Side-chain chemistry of a minibinder against a TNase-like domain

The site on this TNase-like domain-containing protein from Sphingomonadales poses a mixed chemical problem. It is built largely from loops, in which glycines and nonpolar side chains lie among both acidic and basic residues. A binder has to cover this uneven surface while compensating for the water it strips from charged groups. The binder here is a 94-residue miniprotein with three helices.

The target sequence, which may be one domain of the protein: MVGVWWFASQSTEAEQGWTKVTTHFALCGVGPREEGCVVDGDTVLIGVLIGAGPQKRRIRLTGFDTPELDGACDAERKLARTAKARLHRWLGQGPFEWDGGDNPPRDQYGRELRAARRIADDGSEETLAEYMIASGLAANNGWGQTPGDWCT

The starting binder sequence: DELRRILRRFRRVLNRFARVELMHEDAQYTRDPERKRRKIEEFREEARELVRLIERFIRDLERYEPGSEEARRIKEYILRVLRNALEWLREVLA

Computed backbone of the complex, before any changes:
């Protein structure tokens, strides 16, 4: 039974489709870019700004919600700008992985839905969702929870 | 010189395109219907103006006679990028 367990473990990891991401992410809207950019606290674009390069891709980073940049109150809008900057900082700390492989799930708007993580040299895992939630800039999207109310 | 002016003009177009791209993203995913309509209108106005600017730049660039092989390659690269930008702008404006 050990061999069956090892095979099942490897198959599950391969089916999650974790791939390494070395893309440099700029801030969207600020000028030319060669690779990707951050739209807000949970969304990035991949693809050159203009050109015949790889198809532009819009990715929603999953496991957390961030405040909206056009949110209802000043507190929400300020937190949204901070969350965008925090995501940009995390992405700039070096290579990471995201799941979903070549055919990730997509939402109704066509965004690729991908969880992101970084594996340290000692094998420990840091997920982007945990990082963002721990920073106070994101909420857990679990069923049965009140979505983040940023205007308290 | 003229090549330097072309490169500065090209940088300004790329900066405007980056802003228009973000306006398009923002409008597309705005949930409130009234805000969404206003954002679409703003995006379309900026995109239409950018189309006109790029069309004028392409016409000017087509008349530019490069003085070196390097300048020729730069001209052809800029034309390719500008034509790709027009294609995208026209598609999203349709």
């Amino acid at each position: 039974m050990v061999g069956v367990w090892w095979f099942a473990s490897q198959s599950t990891e391969a089916e999650q489709g974790w791939t390494k991401v070395t893309t440099h992410f700029a801030l969207c809207g600020v000028g030319p870019r060669e690779e990707g950019c951050v739209v807000d606290g949970d969304t990035v674009l991949i693809g050159v700004l203009i050109g015949a390069g790889p198809q532009k891709r819009r990715i929603r980073l999953t496991g957390f919600d961030t405040p909206e940049l056009d949110g209802a109150c000043d507190a929400e809008r300020k937190l949204a700008r901070t969350a965008k900057a925090r995501l940009h900082r995390w992405l700039g700390q070096g290579p990471f992985e995201w799941d979903g492989g070549d055919n990730p799930p997509r939402d109704q708007y066509g965004r690729e839905l991908r969880a992101a993580r970084r594996i340290a040299d000692d094998g420990s895992e840091e997920t982007l969702a945990e990082y963002m939630i721990a920073s106070g800039l994101a909420a857990n999207n679990g069923w049965g929870q009140t979505p983040g109310d940023w205007c308290t | 010189d003229e090549l330097r002016r072309i490169l500065r003009r090209f940088r300004r177009v790329l900066n405007r395109f980056a802003r228009v791209e973000l306006m398009h993203e923002d409008a597309q995913y705005t949930r409130d219907p009234e805000r969404k309509r206003r954002k679409i209108e703003e995006f379309r106005e900026e995109a239409r103006e950018l189309v006109r600017l790029i069309e004028r730049f392409i016409r000017d660039l087509e008349r530019y006679e490069p003085g070196s092989e390097e300048a020729r390659r730069i001209k052809e690269y800029i034309l390719r990028v500008l034509r790709n930008a027009l294609e995208w702008l026209r598609e999203v404006l349709a």

All structures and binding outcomes here are computed predictions, with no affinity measurements behind them. Each variant is made from the working design, meaning the best one so far, and is compared with it.

The first variant carries Y29E in helix 1. The binder's Tyr29 lies against target Arg58 and Tyr109, hydrogen bonding to the former and to the backbone of the latter. The mutation is expected to reduce affinity greatly, and no reliable bound arrangement emerges. Glutamate could in principle pair with arginine, but it probably cannot replace the reach and broad surface of the ring.

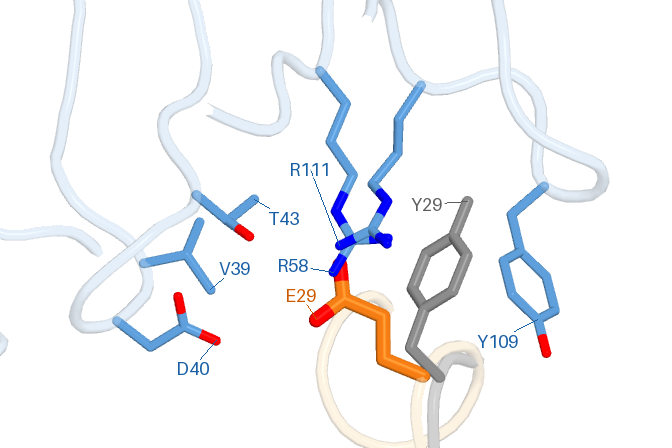
Y29E overlaid on the starting pose, with the old side chain in gray, the new one in orange and target residues, including Arg58 and Tyr109, in blue. Each close-up shows one of several predicted models, with close polar atoms joined by dashes; only those that persist from model to model count as bonds in the text.

R11I and L22P come together in helix 1. Binder Arg11 only grazes target Pro32, while Leu22 rests on target Cys28 and Gly29. A large loss of affinity is predicted, and the binder cannot be placed with confidence. Proline lacks the amide hydrogen that a helix needs, which makes L22P the likelier cause, although neither mutation is tested alone.

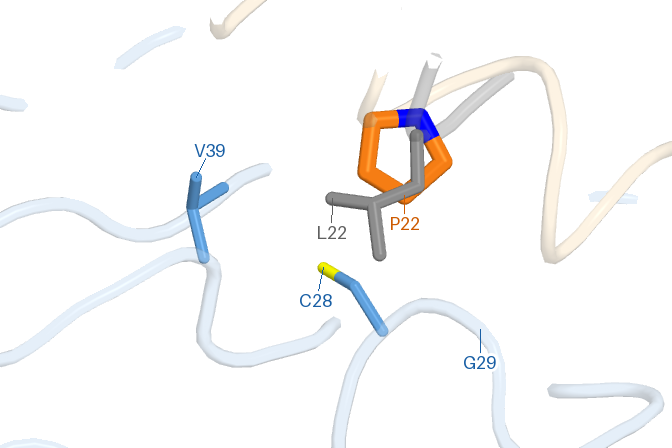
L22P beside target Cys28, Gly29 and Val39.

In helix 2, R35G replaces an arginine that forms a salt bridge with target Asp70 and a hydrogen bond to its backbone. Expected affinity falls sharply, leaving no dependable model of the complex. Glycine removes the side chain and also tends to loosen helices, so either effect could contribute.

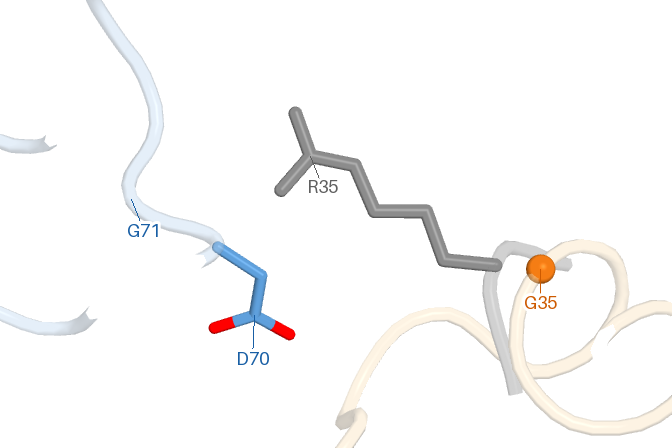
R35G near target Asp70 and Gly71.

The next variant combines Q28L with R35L. Binder Gln28 has no lasting target contact, and Arg35 holds target Asp70 as before. The pair is expected to enhance affinity and enters the working design. Leu35 sits against Asp70, while Leu28 brushes target Arg58 and Tyr109. The salt bridge is therefore dispensable in this setting, perhaps because leucine, unlike glycine, supports the helix and keeps some contact. The gain cannot be assigned to either mutation alone.

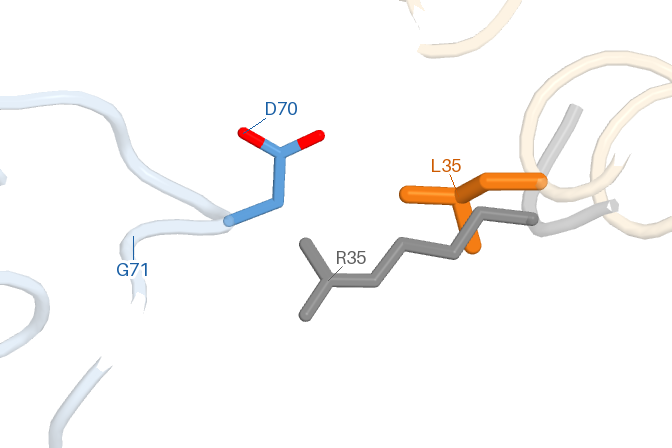
R35L near target Asp70 and Gly71.

E21D and V81I each alter a side chain by one carbon. Binder Glu21 forms salt bridges with target Arg33 and Lys56 and touches Leu45, while Val81 in helix 3 meets target Ile50. Binding is predicted to be much weaker, with no trustworthy pose. Aspartate may be too short to reach its basic partners, or isoleucine may crowd Ile50.

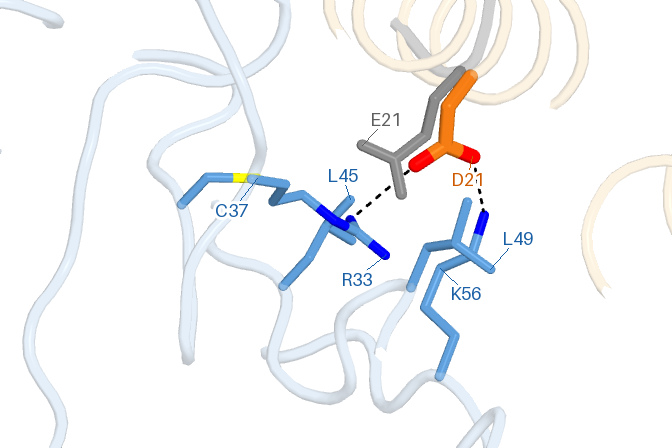
E21D among target residues including Arg33, Leu45 and Lys56.

R56E reverses a charge in helix 2, where the binder's Arg56 makes no steady contact with the target. This is expected to reduce affinity substantially. Glu56 also stays clear of the target, but other contacts shift: binder Glu87 and Trp88 reach target Pro54 and Lys56, binder Ala18 leaves target Gly31, and Tyr29 loses its hydrogen bond to target Arg58. Local contacts do not explain the result, though altered overall charge or helix interactions might.

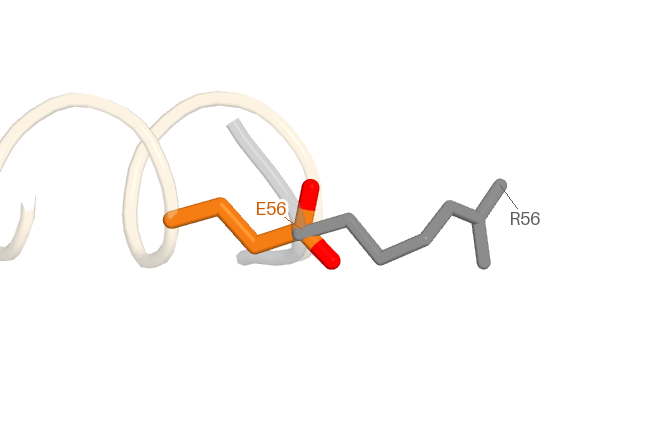
R56E on the binder, with no target residue close enough to be drawn.

F17A and K39E affect different helices. Binder Phe17 covers target Leu49 and Ile50, and Lys39 pairs with target Asp70. Predicted affinity drops steeply, and the docking becomes uncertain. Both mutations are plausible causes, since alanine gives up most of a nonpolar contact and glutamate sets a negative charge near Asp70.

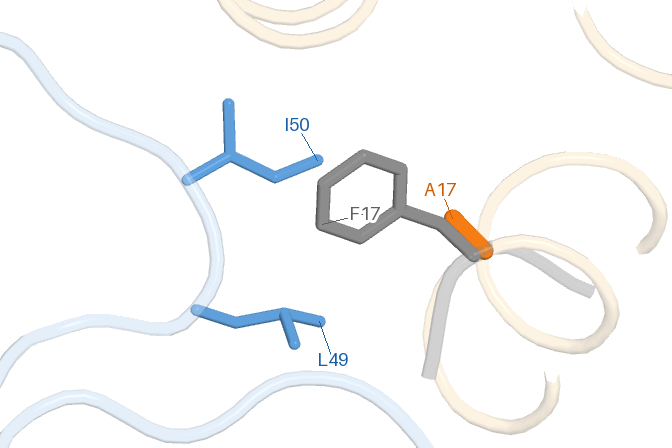
F17A overlaid on the working design's pose, beside target Leu49 and Ile50.

E25Q exchanges an acid for its amide in helix 1. Binder Glu25 lies against target Val39, Leu45 and Arg58, forming a salt bridge with the arginine. The change is expected to reduce affinity severely, and no convincing complex results. Because glutamine is nearly the same size, the negative charge is probably what matters.

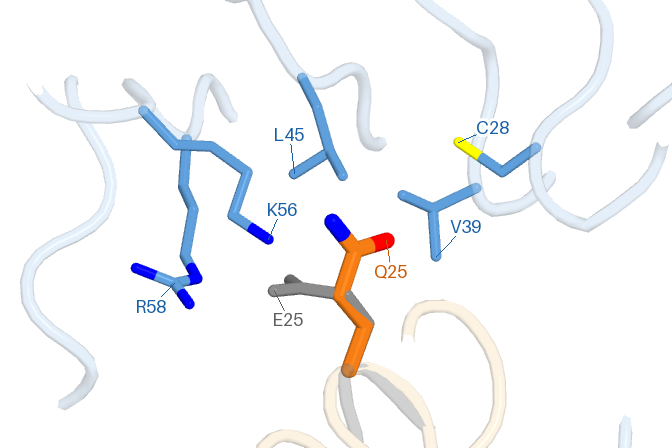
E25Q overlaid on the working design's pose, near target Val39, Leu45, Lys56 and Arg58.

R31K is paired with V81Y. Arg31, in the binder loop after helix 1, makes marginal contact with target Glu68, and Val81 rests on target Ile50. The prediction is for far weaker binding, without a well-defined pose. Tyrosine may be too bulky for the space at Ile50, although a cost from the lysine cannot be excluded.

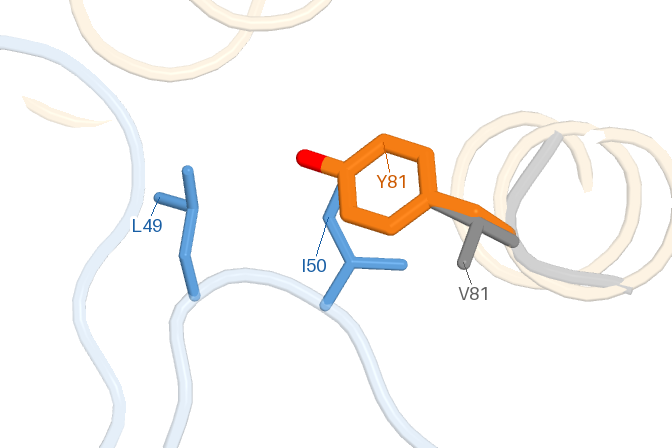
V81Y overlaid on the working design's pose, next to target Leu49 and Ile50.

D26I changes a helix 1 aspartate that has no consistent partner on the target. It is expected to enhance affinity and is carried forward. Ile26 settles against target Leu69 and Asp70, and binder Arg31 now lies more firmly against target Glu68. The benefit plausibly comes both from adding nonpolar contact and from removing a negative charge beside an acidic loop.

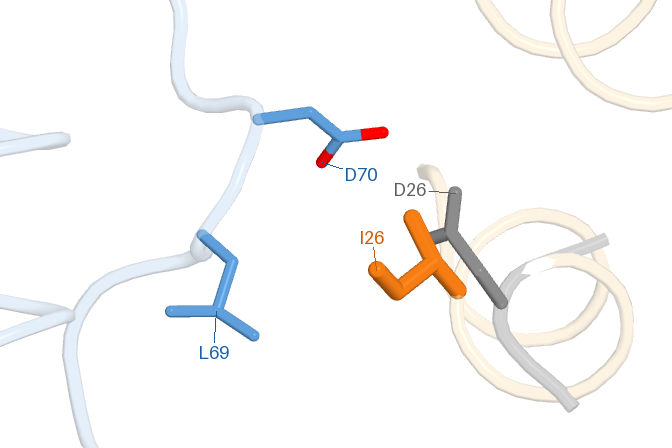
D26I beside target Leu69 and Asp70.

L35R and E91G follow together. Binder Leu35 touches target Asp70, whereas Glu91 in helix 3 has no stable target contact. Predicted affinity rises, and both mutations join the working design. The restored Arg35 forms salt bridges with target Glu68 and Asp70, hydrogen bonds to the Asp70 backbone and touches Ala72. Gly91 remains out of contact. Elsewhere, binder Glu25 gains a salt bridge to target Lys56 and Trp88 meets target Leu49, while Ala18 leaves Leu49 and Glu21 leaves target Leu45. Arginine seems well matched to this acidic loop, perhaps more so with binder Asp26 gone, but E91G may also contribute.

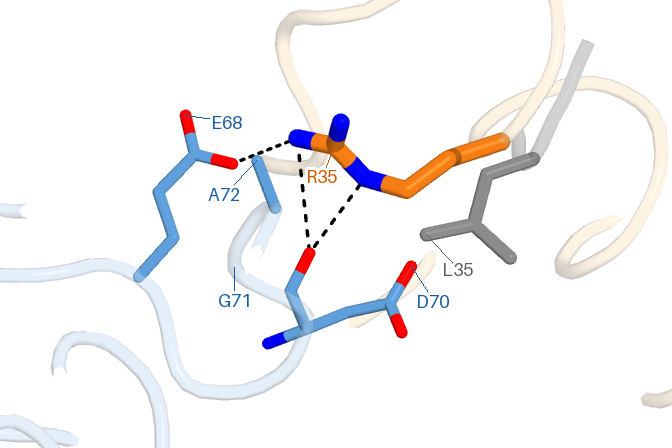
L35R with target Glu68, Asp70, Gly71 and Ala72.

Another variant joins R19E to W88K. Binder Arg19 just reaches target Gly29, and Trp88 leans on target Leu49. Together they are expected to reduce affinity greatly, and the binder's position is left unresolved. Lysine is probably a poor substitute for an aromatic surface against leucine, though the charge reversal could matter as well.

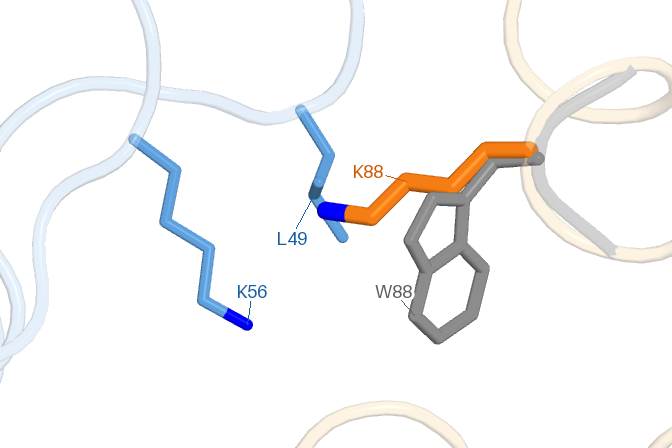
W88K overlaid on the working design's pose, near target Leu49 and Lys56.

R31Y alters the binder loop, where Arg31 by now forms salt bridges with target Asp65 and Glu68, with close contact and a backbone hydrogen bond to Glu68 as well. Affinity is predicted to decline. Tyr31 touches target Pro147 instead, and binder Arg35 loses its salt bridge to Glu68. The ring's new contact apparently does not repay the lost charge pairing.

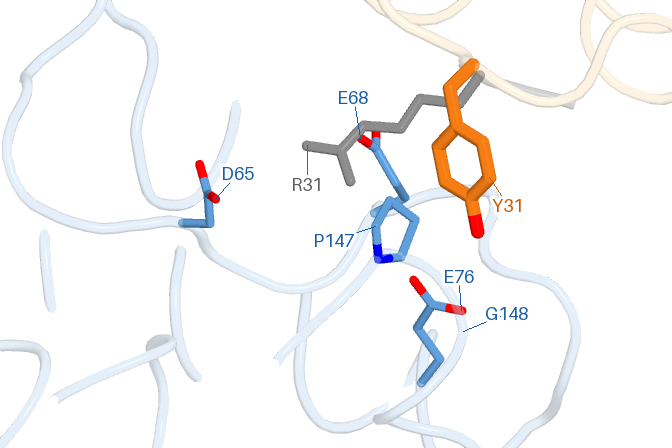
R31Y among target residues including Asp65, Glu68 and Pro147.

K36W and N84W introduce tryptophans into helices 2 and 3. Binder Lys36 has no regular target contact, and Asn84 skims target Ile50. This variant is expected to reduce affinity. Trp36 finds no partner, while Trp84 lies on target Ile50 and Gly51. Binder Leu14 and Ala18 gain contact with target Ile50 and Leu49, respectively, but Ala85 loses Ile50, and Arg31 and Arg35 no longer nestle against target Glu68 and Ala72. The added bulk may shift the binder, though the two mutations are not separated.

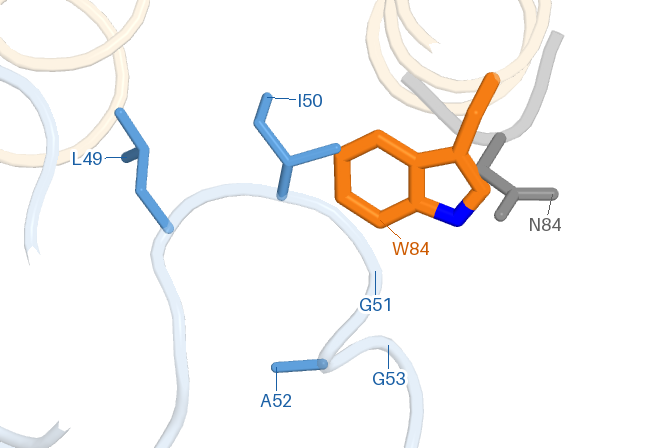
N84W beside the target segment from Leu49 to Gly53.

T30I replaces a threonine in the binder loop that lightly touches target Glu68 and Asp70. Modelled binding is weaker. Ile30 presses on Asp70 and binder Ala18 regains target Leu49, but Glu25 loses its salt bridge to target Lys56, and Arg31 and Arg35 lose their close fit with target Glu68 and Ala72. A larger nonpolar group here may disturb how the neighboring arginines sit.

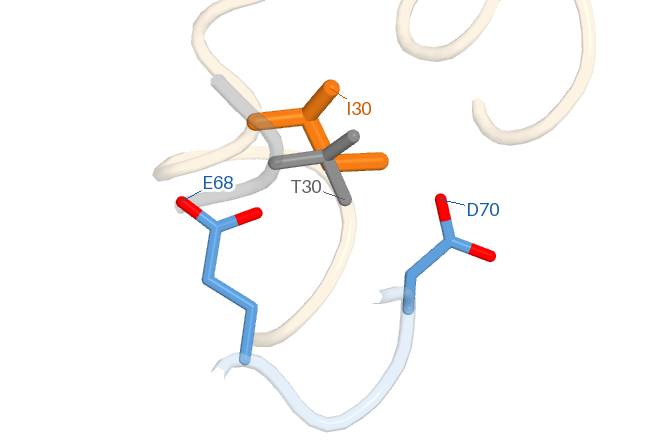
T30I near target Glu68 and Asp70.

E25Y and Y29F lie one helical turn apart. Binder Glu25 pairs with target Lys56 and Arg58 and contacts Val39 and Leu45, while Tyr29 now rests on target Thr43, Tyr109 and Arg111. A large reduction in affinity is expected. Phe29 keeps the same neighbors, whereas Tyr25 touches Leu45 and Arg58 without salt bridges. Binder Arg35 also loses its pairing with target Glu68, and target Leu49 trades binder Glu21 and Trp88 for Ala18. In light of E25Q, the missing charge is the likelier cause, though Y29F is not shown to be harmless.

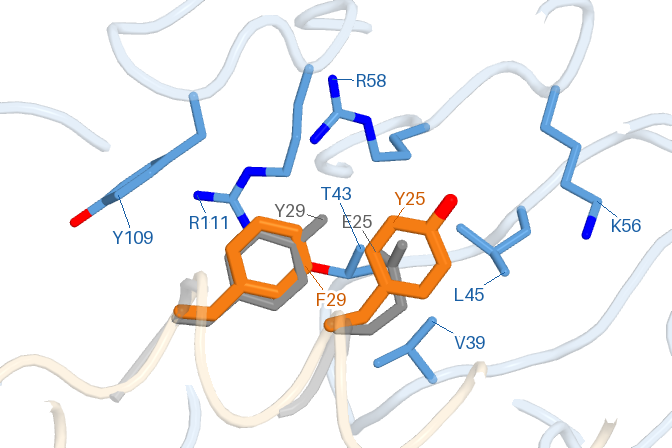
E25Y and Y29F with target residues including Leu45, Lys56, Arg58 and Tyr109.

L22F and I26N also share a face of helix 1. Binder Leu22 fits against target Cys28, Gly29 and Val39, and Ile26 against target Leu69. The combination is predicted to weaken binding greatly. Phe22 retains the leucine's partners and adds Leu69, which Asn26 scarcely reaches. Asparagine probably covers Leu69 poorly, and the larger ring may be an awkward fit despite its added contact.

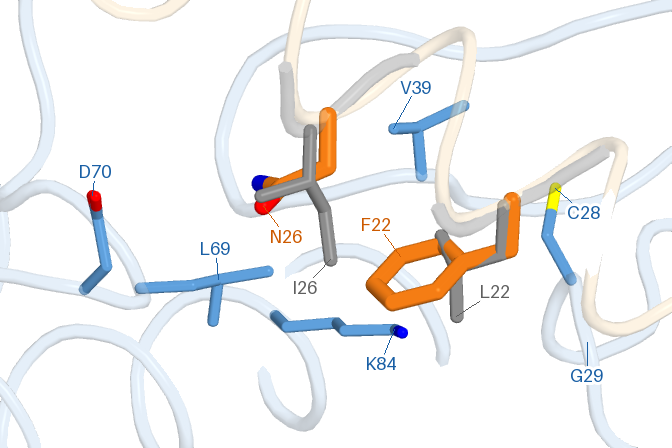
L22F and I26N with target residues including Cys28, Gly29, Val39 and Leu69.

The best design overall is the working design reached with L35R and E91G, and it is expected to bind far more strongly than the start. It differs from the start by D26I, Q28L and E91G, since position 35 has returned to arginine.

Its sequence: DELRRILRRFRRVLNRFARVELMHEIALYTRDPERKRRKIEEFREEARELVRLIERFIRDLERYEPGSEEARRIKEYILRVLRNALEWLRGVLA

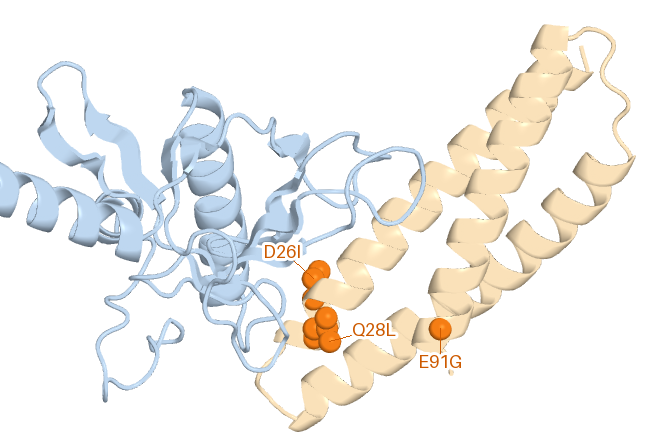
The final complex, with the target in pale blue, the binder in pale orange and side chains that differ from the start as orange spheres.

For this target, the predictions favor a binder that matches two oppositely charged patches. Glutamates at binder positions 21 and 25 face the basic patch of target Arg33, Lys56 and Arg58, with the clearest evidence for position 25. Binder Arg31, Arg35 and Lys39 face the acidic patch of target Asp65, Glu68 and Asp70, although leucine can also serve at 35.

Around these charges, the predictions favor fitted nonpolar side chains: binder Leu22 against target Cys28, Gly29 and Val39, Ile26 against target Leu69, and the Tyr29 ring against target Tyr109. Binder Phe17, Val81, Ala85 and Trp88 cover target Leu49 and Ile50, though support for this group comes from contacts and paired mutations.

They disfavor neutralizing Glu25, replacing Tyr29 with an acid, putting proline or glycine at helical contact positions, and placing tyrosine at 31 or isoleucine at 30. Variants with extra bulk at 22, 81 or 84 also fare worse, and reversing the charge of binder Arg56 is costly even without a target contact. An added contact appears most useful when it leaves the surrounding charge pairs and packing in place.